Biochemist: The target is MazF, a toxin-family protein from Streptomycetaceae: MTPLARGQVWRVQLATKTRAVVIVESDAALEALPGTAVCMMIDETEGAPDTVVTIPLAHPVRGAAVAVDLTALTDKRLRVGEFLGTVDAETMDRISAALRVTLDLT

The starting design is an 84-residue minibinder: MSPISRFFEAKSEVDLRENPYGRLLEEIFFIAMIYAGTEEGRRLAERARPRLRRLKREVERRGGSEESEALLIMIDALLELLSS

How does it sit?

Structural biologist: Its second helix lies against the target's Val38, Leu70, Leu99 and Leu103, with backbone hydrogen bonds to target Ser26. Helix 1 reaches target Leu33 and Ala72, and helix 3 meets target Arg100 and Leu105. All structures and outcomes here are computed, and none has been measured. Each variant alters the best binder so far, the parent sequence.

Biochemist: Does Leu81His disrupt association with the target?

Structural biologist: Yes, association is predicted to weaken. Leu81, in helix 4, only grazes target Leu33, yet histidine leaves the binder's placement uncertain. A polar ring may suit that greasy neighbour poorly.

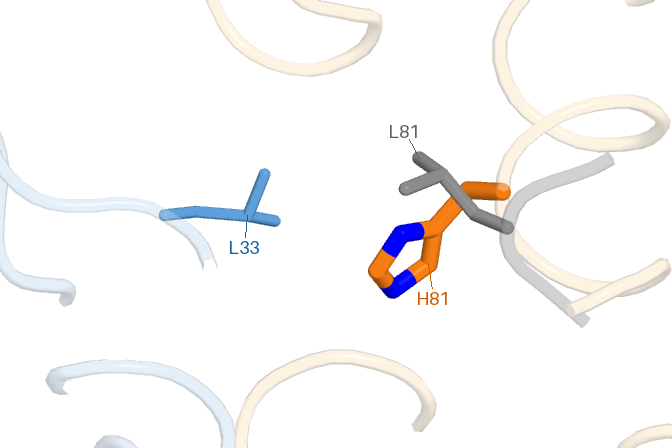
Leu81His beside target Leu33, with the old side chain gray, the new one orange and target residues blue. Here and below, any dashes link polar atoms that lie close in one sampled model; the text counts only contacts that most of the models share.

Biochemist: Would the Arg51Trp variant outcompete the parent sequence?

Structural biologist: No, it is expected to lose. Arg51, in helix 3, rests against target Leu105 and hydrogen-bonds to its backbone. Tryptophan yields no reliable complex, perhaps because its rigid ring cannot reproduce that bond.

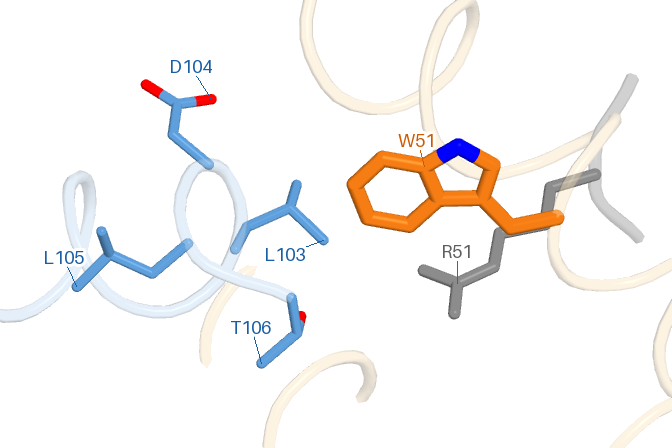
Arg51Trp with target Leu103, Asp104, Leu105 and Thr106.

Biochemist: Would Tyr35Ile make the binder better?

Structural biologist: Probably not; it is predicted to be worse. Tyr35 ends helix 2 and hydrogen-bonds to the backbone of target Ser96. The variant has no dependable fit; shorter, branched isoleucine may fill the ring's space badly.

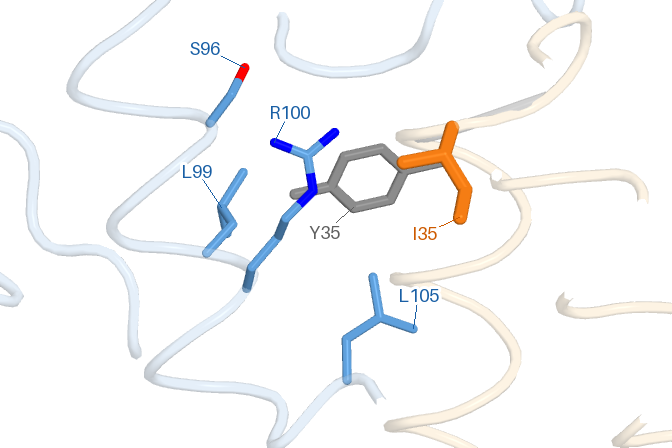
Tyr35Ile with target Ser96, Leu99, Arg100 and Leu105.

Biochemist: Characterise the effect of Ile31Ala.

Structural biologist: Very favourable: predicted binding improves greatly, and this becomes the parent sequence. Ile31, in helix 2, touches target Leu103 and Leu105; alanine keeps only Leu105. Binder Glu27 also leaves target Leu103, while binder Leu81 settles against target Leu33. Less bulk may let the helix seat better.

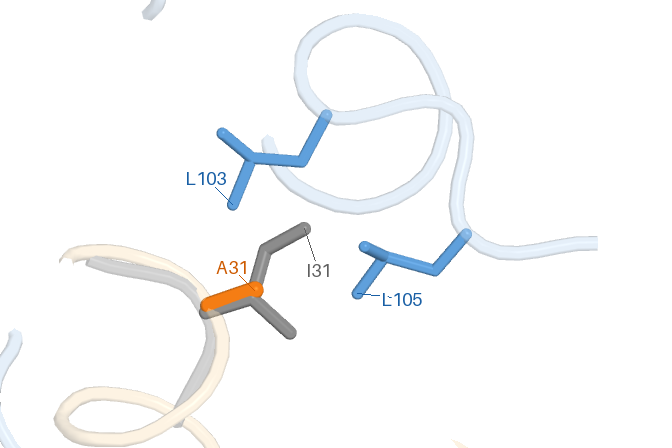
Ile31Ala with target Leu103 and Leu105.

Biochemist: Is binding preserved, improved or reduced following Met33Arg?

Structural biologist: Sharply reduced, in the prediction. Met33, in helix 2, lies against target Glu25, Leu33 and Val38. Arginine adds a salt bridge to Glu25 and hydrogen bonds to target Thr36, but both it and binder Leu81 lose Leu33. The polar bonds apparently cannot repay the lost hydrophobic packing.

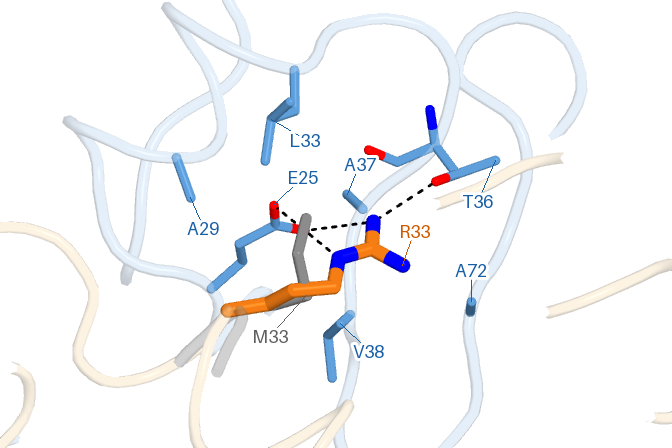
Met33Arg with target Glu25, Leu33, Thr36 and Val38.

Biochemist: Does Glu40Lys disrupt association?

Structural biologist: Yes, severe disruption is predicted. Glu40, in helix 3, forms a salt bridge with target Arg100. Lysine gives no trustworthy pose, plausibly because the two positive charges repel.

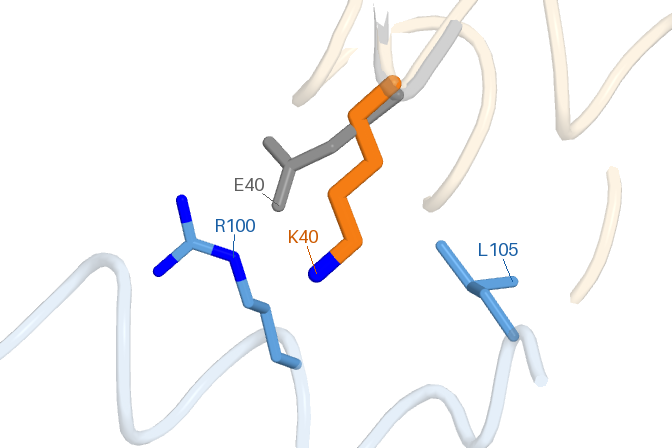
Glu40Lys laid onto the earlier design's pose, with target Arg100 and Leu105.

Biochemist: Would Tyr35Phe outcompete the parent sequence?

Structural biologist: Yes, it is expected to, and the swap is kept. Tyr35 now touches target Leu105 and hydrogen-bonds to the backbone of target Arg100. Phenylalanine instead nestles against target Leu99 and Arg100, while binder Ala31 gains target Leu103. Alongside the isoleucine result, this suggests that the ring matters and the hydroxyl is dispensable.

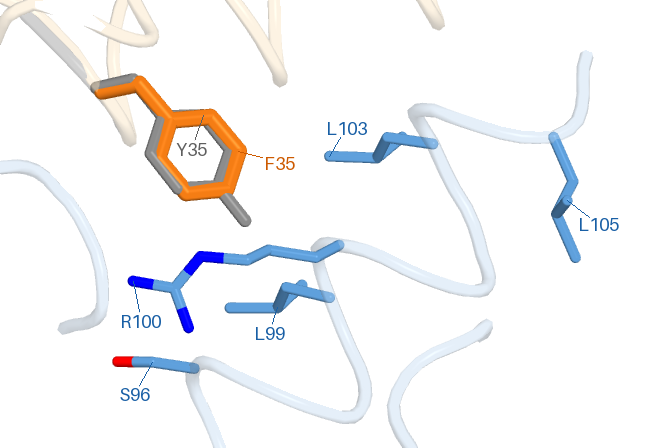
Tyr35Phe with target Leu99, Arg100, Leu103 and Leu105.

Biochemist: Would Phe29Gln make the binder better?

Structural biologist: Probably not; modelled binding is worse. Phe29, in helix 2, skims target Val38 and Ala72. Glutamine skims only Val38, although binder Phe8 gains target Thr36. This edge may prefer nonpolar cover.

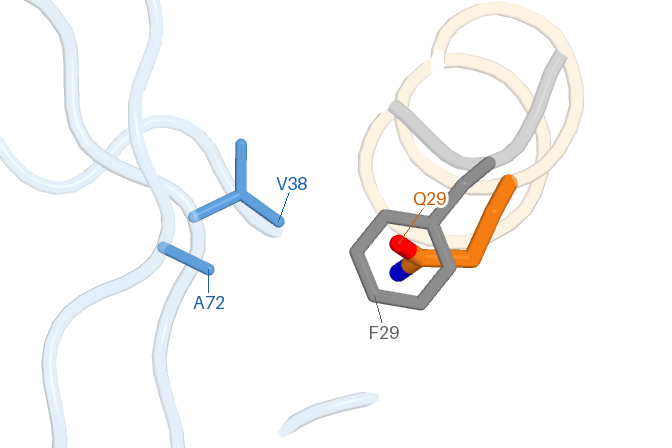
Phe29Gln with target Val38 and Ala72.

Biochemist: Characterise Phe29Trp, Met33Lys and Ile34Val together.

Structural biologist: Very unfavourable: predicted binding suffers badly, and no convincing complex forms. Ile34 normally sits against target Val24, Val38 and Leu99. Shortening it while charging its neighbour could spoil that hydrophobic patch, but no single swap can be blamed.

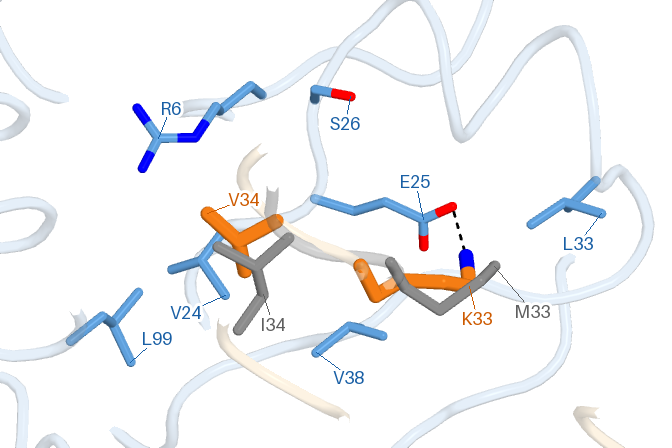
Ile34Val and Met33Lys with target Val24, Glu25, Leu33, Val38 and Leu99.

Biochemist: Is binding preserved, improved or reduced following Arg47Lys?

Structural biologist: Preserved, by prediction, so the parent sequence stays. Arg47, in helix 3, has no lasting target contact here; lysine keeps the charge and merely brushes target Leu105 and Thr106.

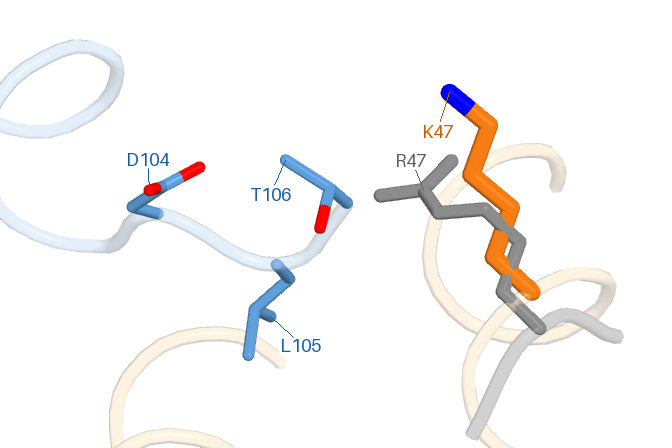
Arg47Lys with target Asp104, Leu105 and Thr106.

Biochemist: Does Met33Gln disrupt association?

Structural biologist: Yes, computed association weakens. Glutamine keeps the backbone bonds to target Ser26 and hydrogen-bonds to target Glu25, but loses target Leu33, as arginine does. Binder Phe35 also loses target Leu99. Again, hydrophobic packing seems worth more than an added polar bond.

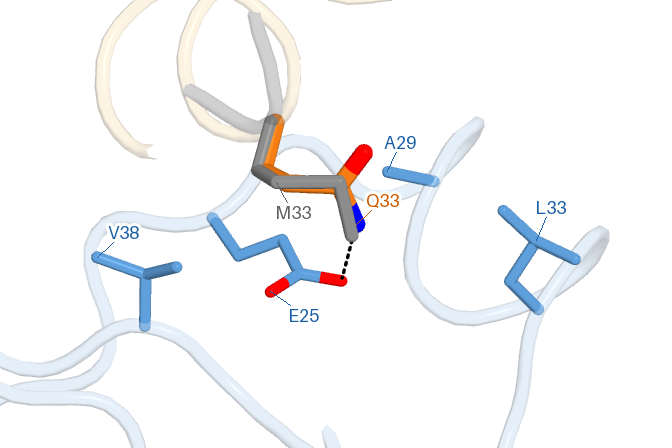
Met33Gln with target Glu25, Ala29, Leu33 and Val38.

Biochemist: Would a variant with Phe8Trp, Glu27Thr and Glu40Gln outcompete the parent sequence?

Structural biologist: Plausibly not; they are predicted to be evenly matched, so the swaps are dropped. Binder positions 8 and 27 still touch target Ala72 and Leu103, respectively. Gln40 replaces the salt bridge to target Arg100 with a hydrogen bond, so a neutral partner may suffice, though the swaps could offset one another.

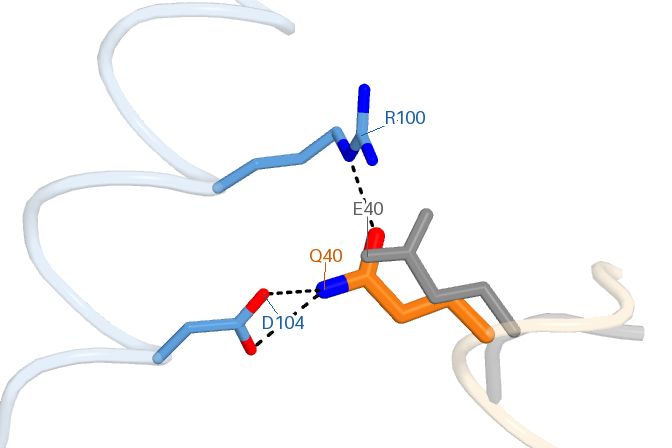
Glu40Gln with target Arg100 and Asp104.

Biochemist: Would Ile4Val make the binder better?

Structural biologist: Probably, yes; predicted binding improves, and valine is carried forward. Both side chains meet target Leu33 from helix 1, so the contacts do not explain the gain.

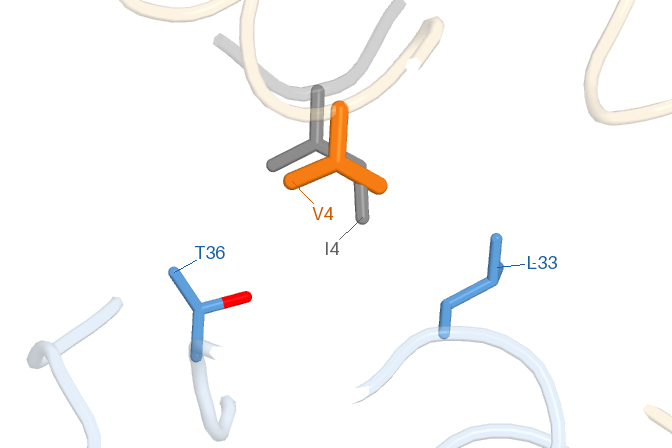
Ile4Val with target Leu33 and Thr36.

Biochemist: Characterise the effect of Arg47Leu.

Structural biologist: Strongly unfavourable: modelled binding falls steeply. Neither residue holds a steady target contact, so the interface offers no explanation. The binder's own surface may need a polar residue here.

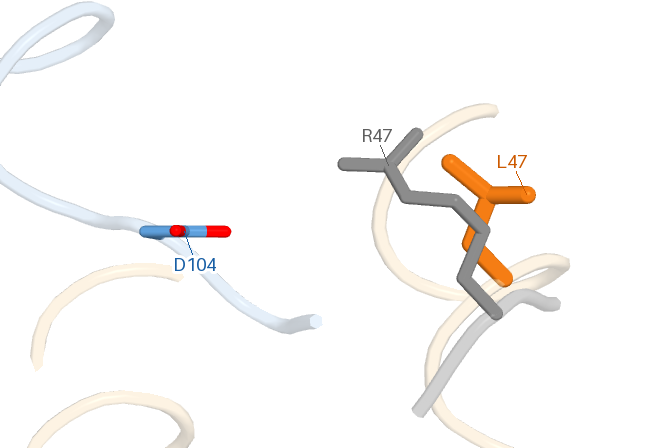
Arg47Leu with target Asp104.

Biochemist: Is binding preserved, improved or reduced following Ala36Pro?

Structural biologist: Greatly reduced, as modelled. Ala36, in the loop after helix 2, touches target Ala29 and hydrogen-bonds through its backbone to target Ser26. Proline only leans on Ser26, probably because it has no amide hydrogen to donate. Binder Ile28 and Ala31 also lose target Leu105 and Leu103, respectively.

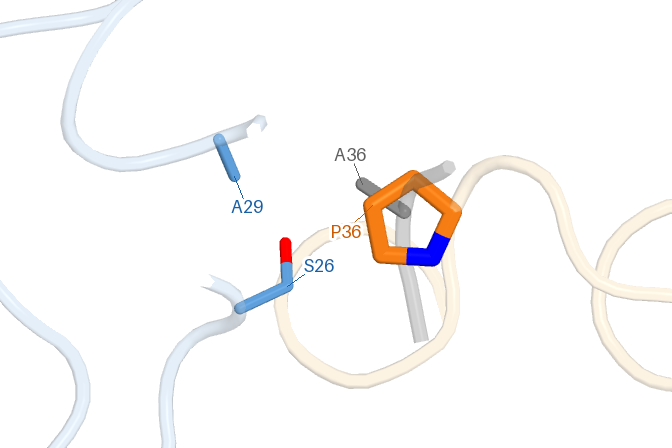
Ala36Pro with target Ser26 and Ala29.

Biochemist: Does Leu44Tyr disrupt association?

Structural biologist: No, association is predicted to strengthen, and tyrosine joins the parent sequence. Both residues contact target Leu105 from helix 3. Binder Ile28 loses Leu105 while Phe35 gains it, binder Phe29 settles onto target Val38, and binder Arg47 hydrogen-bonds to the backbone of target Asp104. The larger ring may shift the fit usefully.

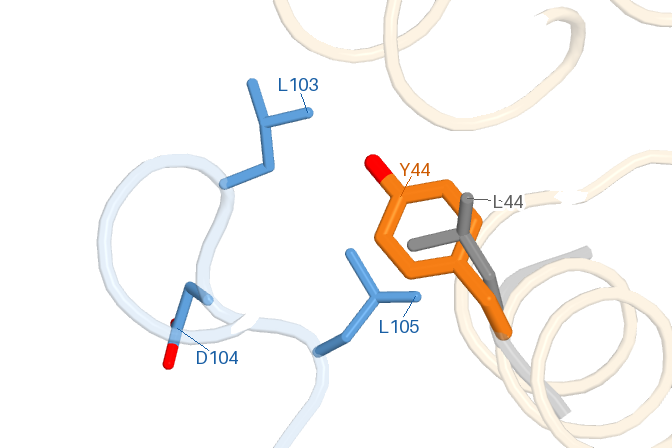
Leu44Tyr with target Leu103, Asp104 and Leu105.

Biochemist: Would Met33Ile, Ile34Arg and Tyr44Ile together outcompete the parent sequence?

Structural biologist: No, that variant is expected to lose heavily, and its placement is unresolved. Ile34 now lies among target Val24, Val38, Leu70 and Leu99, where burying a charge is probably costly, but the other swaps may contribute.

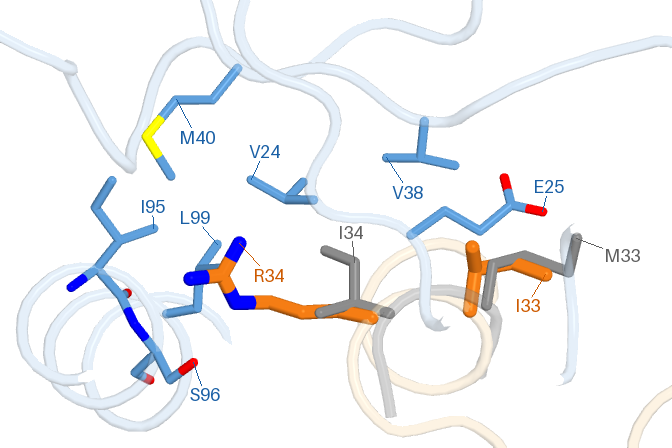
Ile34Arg and Met33Ile laid onto the earlier design's pose, with target Val24, Glu25, Val38 and Leu99.

Biochemist: Would Phe8Leu, Arg49Lys and Glu66Pro make the binder better?

Structural biologist: Probably, yes; computed binding improves, and all three are kept. Leu8 touches target Ala72 as phenylalanine does, while binder positions 49 and 66, in helices 3 and 4, make no stable target contact before or after. The contacts neither explain the gain nor single out a swap.

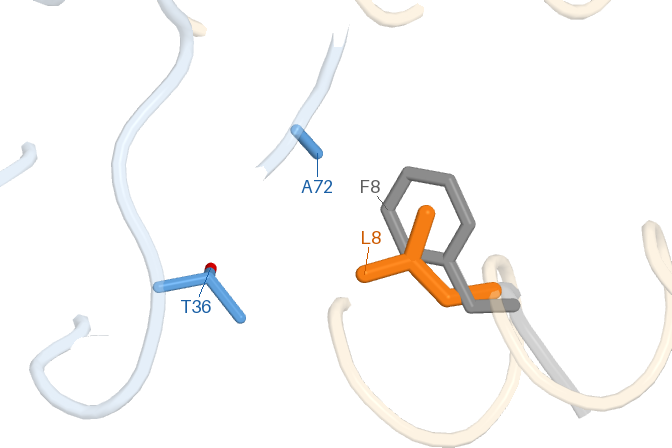
Phe8Leu with target Thr36 and Ala72.

Biochemist: Characterise the effect of Arg47Glu.

Structural biologist: Neutral: predicted binding is essentially unaltered, and arginine stays. Glutamate gives up the hydrogen bond to the backbone of target Asp104, so that bond seems to add little. With lysine also tolerated and leucine penalised, polarity may matter more than the sign of the charge.

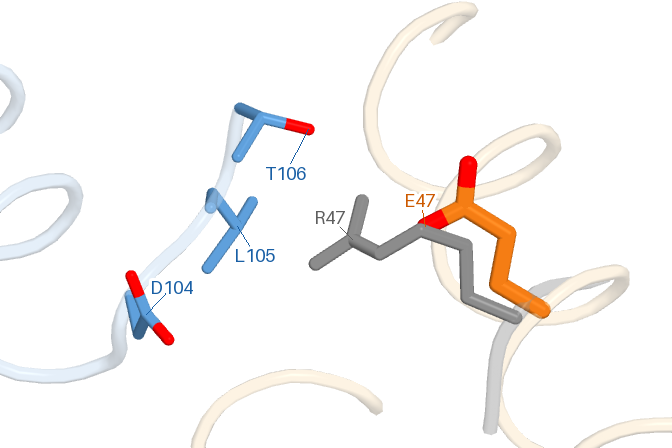
Arg47Glu with target Asp104, Leu105 and Thr106.

Biochemist: Which design comes out best overall?

Structural biologist: The one carrying Ile4Val, Phe8Leu, Ile31Ala, Tyr35Phe, Leu44Tyr, Arg49Lys and Glu66Pro. Its interface is confidently modelled, and its predicted binding is far better than the starting design's: MSPVSRFLEAKSEVDLRENPYGRLLEEIFFAAMIFAGTEEGRRYAERAKPRLRRLKREVERRGGSPESEALLIMIDALLELLSS

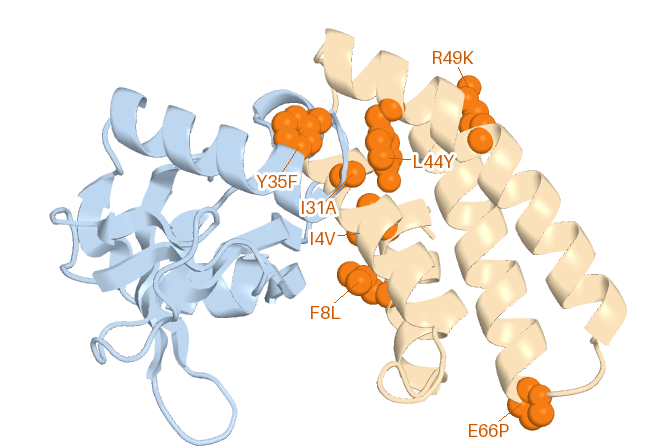
The final complex, with the target pale blue, the binder pale orange and side chains that differ from the start as orange spheres.

Biochemist: What does this target want from a binder?

Structural biologist: The predictions favour a closely fitted, hydrophobic face on helix 2. Binder Phe30 and Ile34 cover the patch around target Val38 and Leu70, supported by a small residue at 31, methionine at 33 and phenylalanines at 29 and 35. The backbone of binder residues 33, 34 and 36 hydrogen-bonds to target Ser26.

Around that centre, they favour valine at binder position 4 against target Leu33, a hydrophobic residue at 8 against target Ala72, and tyrosine at 44 against target Leu105. Position 40 suits glutamate, or possibly glutamine, facing target Arg100, and position 47 accepts either charge.

They argue against extra bulk at binder position 31, polar side chains at 29 or 33, proline at 36, positive charge at 40, leucine at 47, tryptophan at 51 and histidine at 81. At the centre of this site, an added hydrogen bond appears to be a poor trade for hydrophobic fit.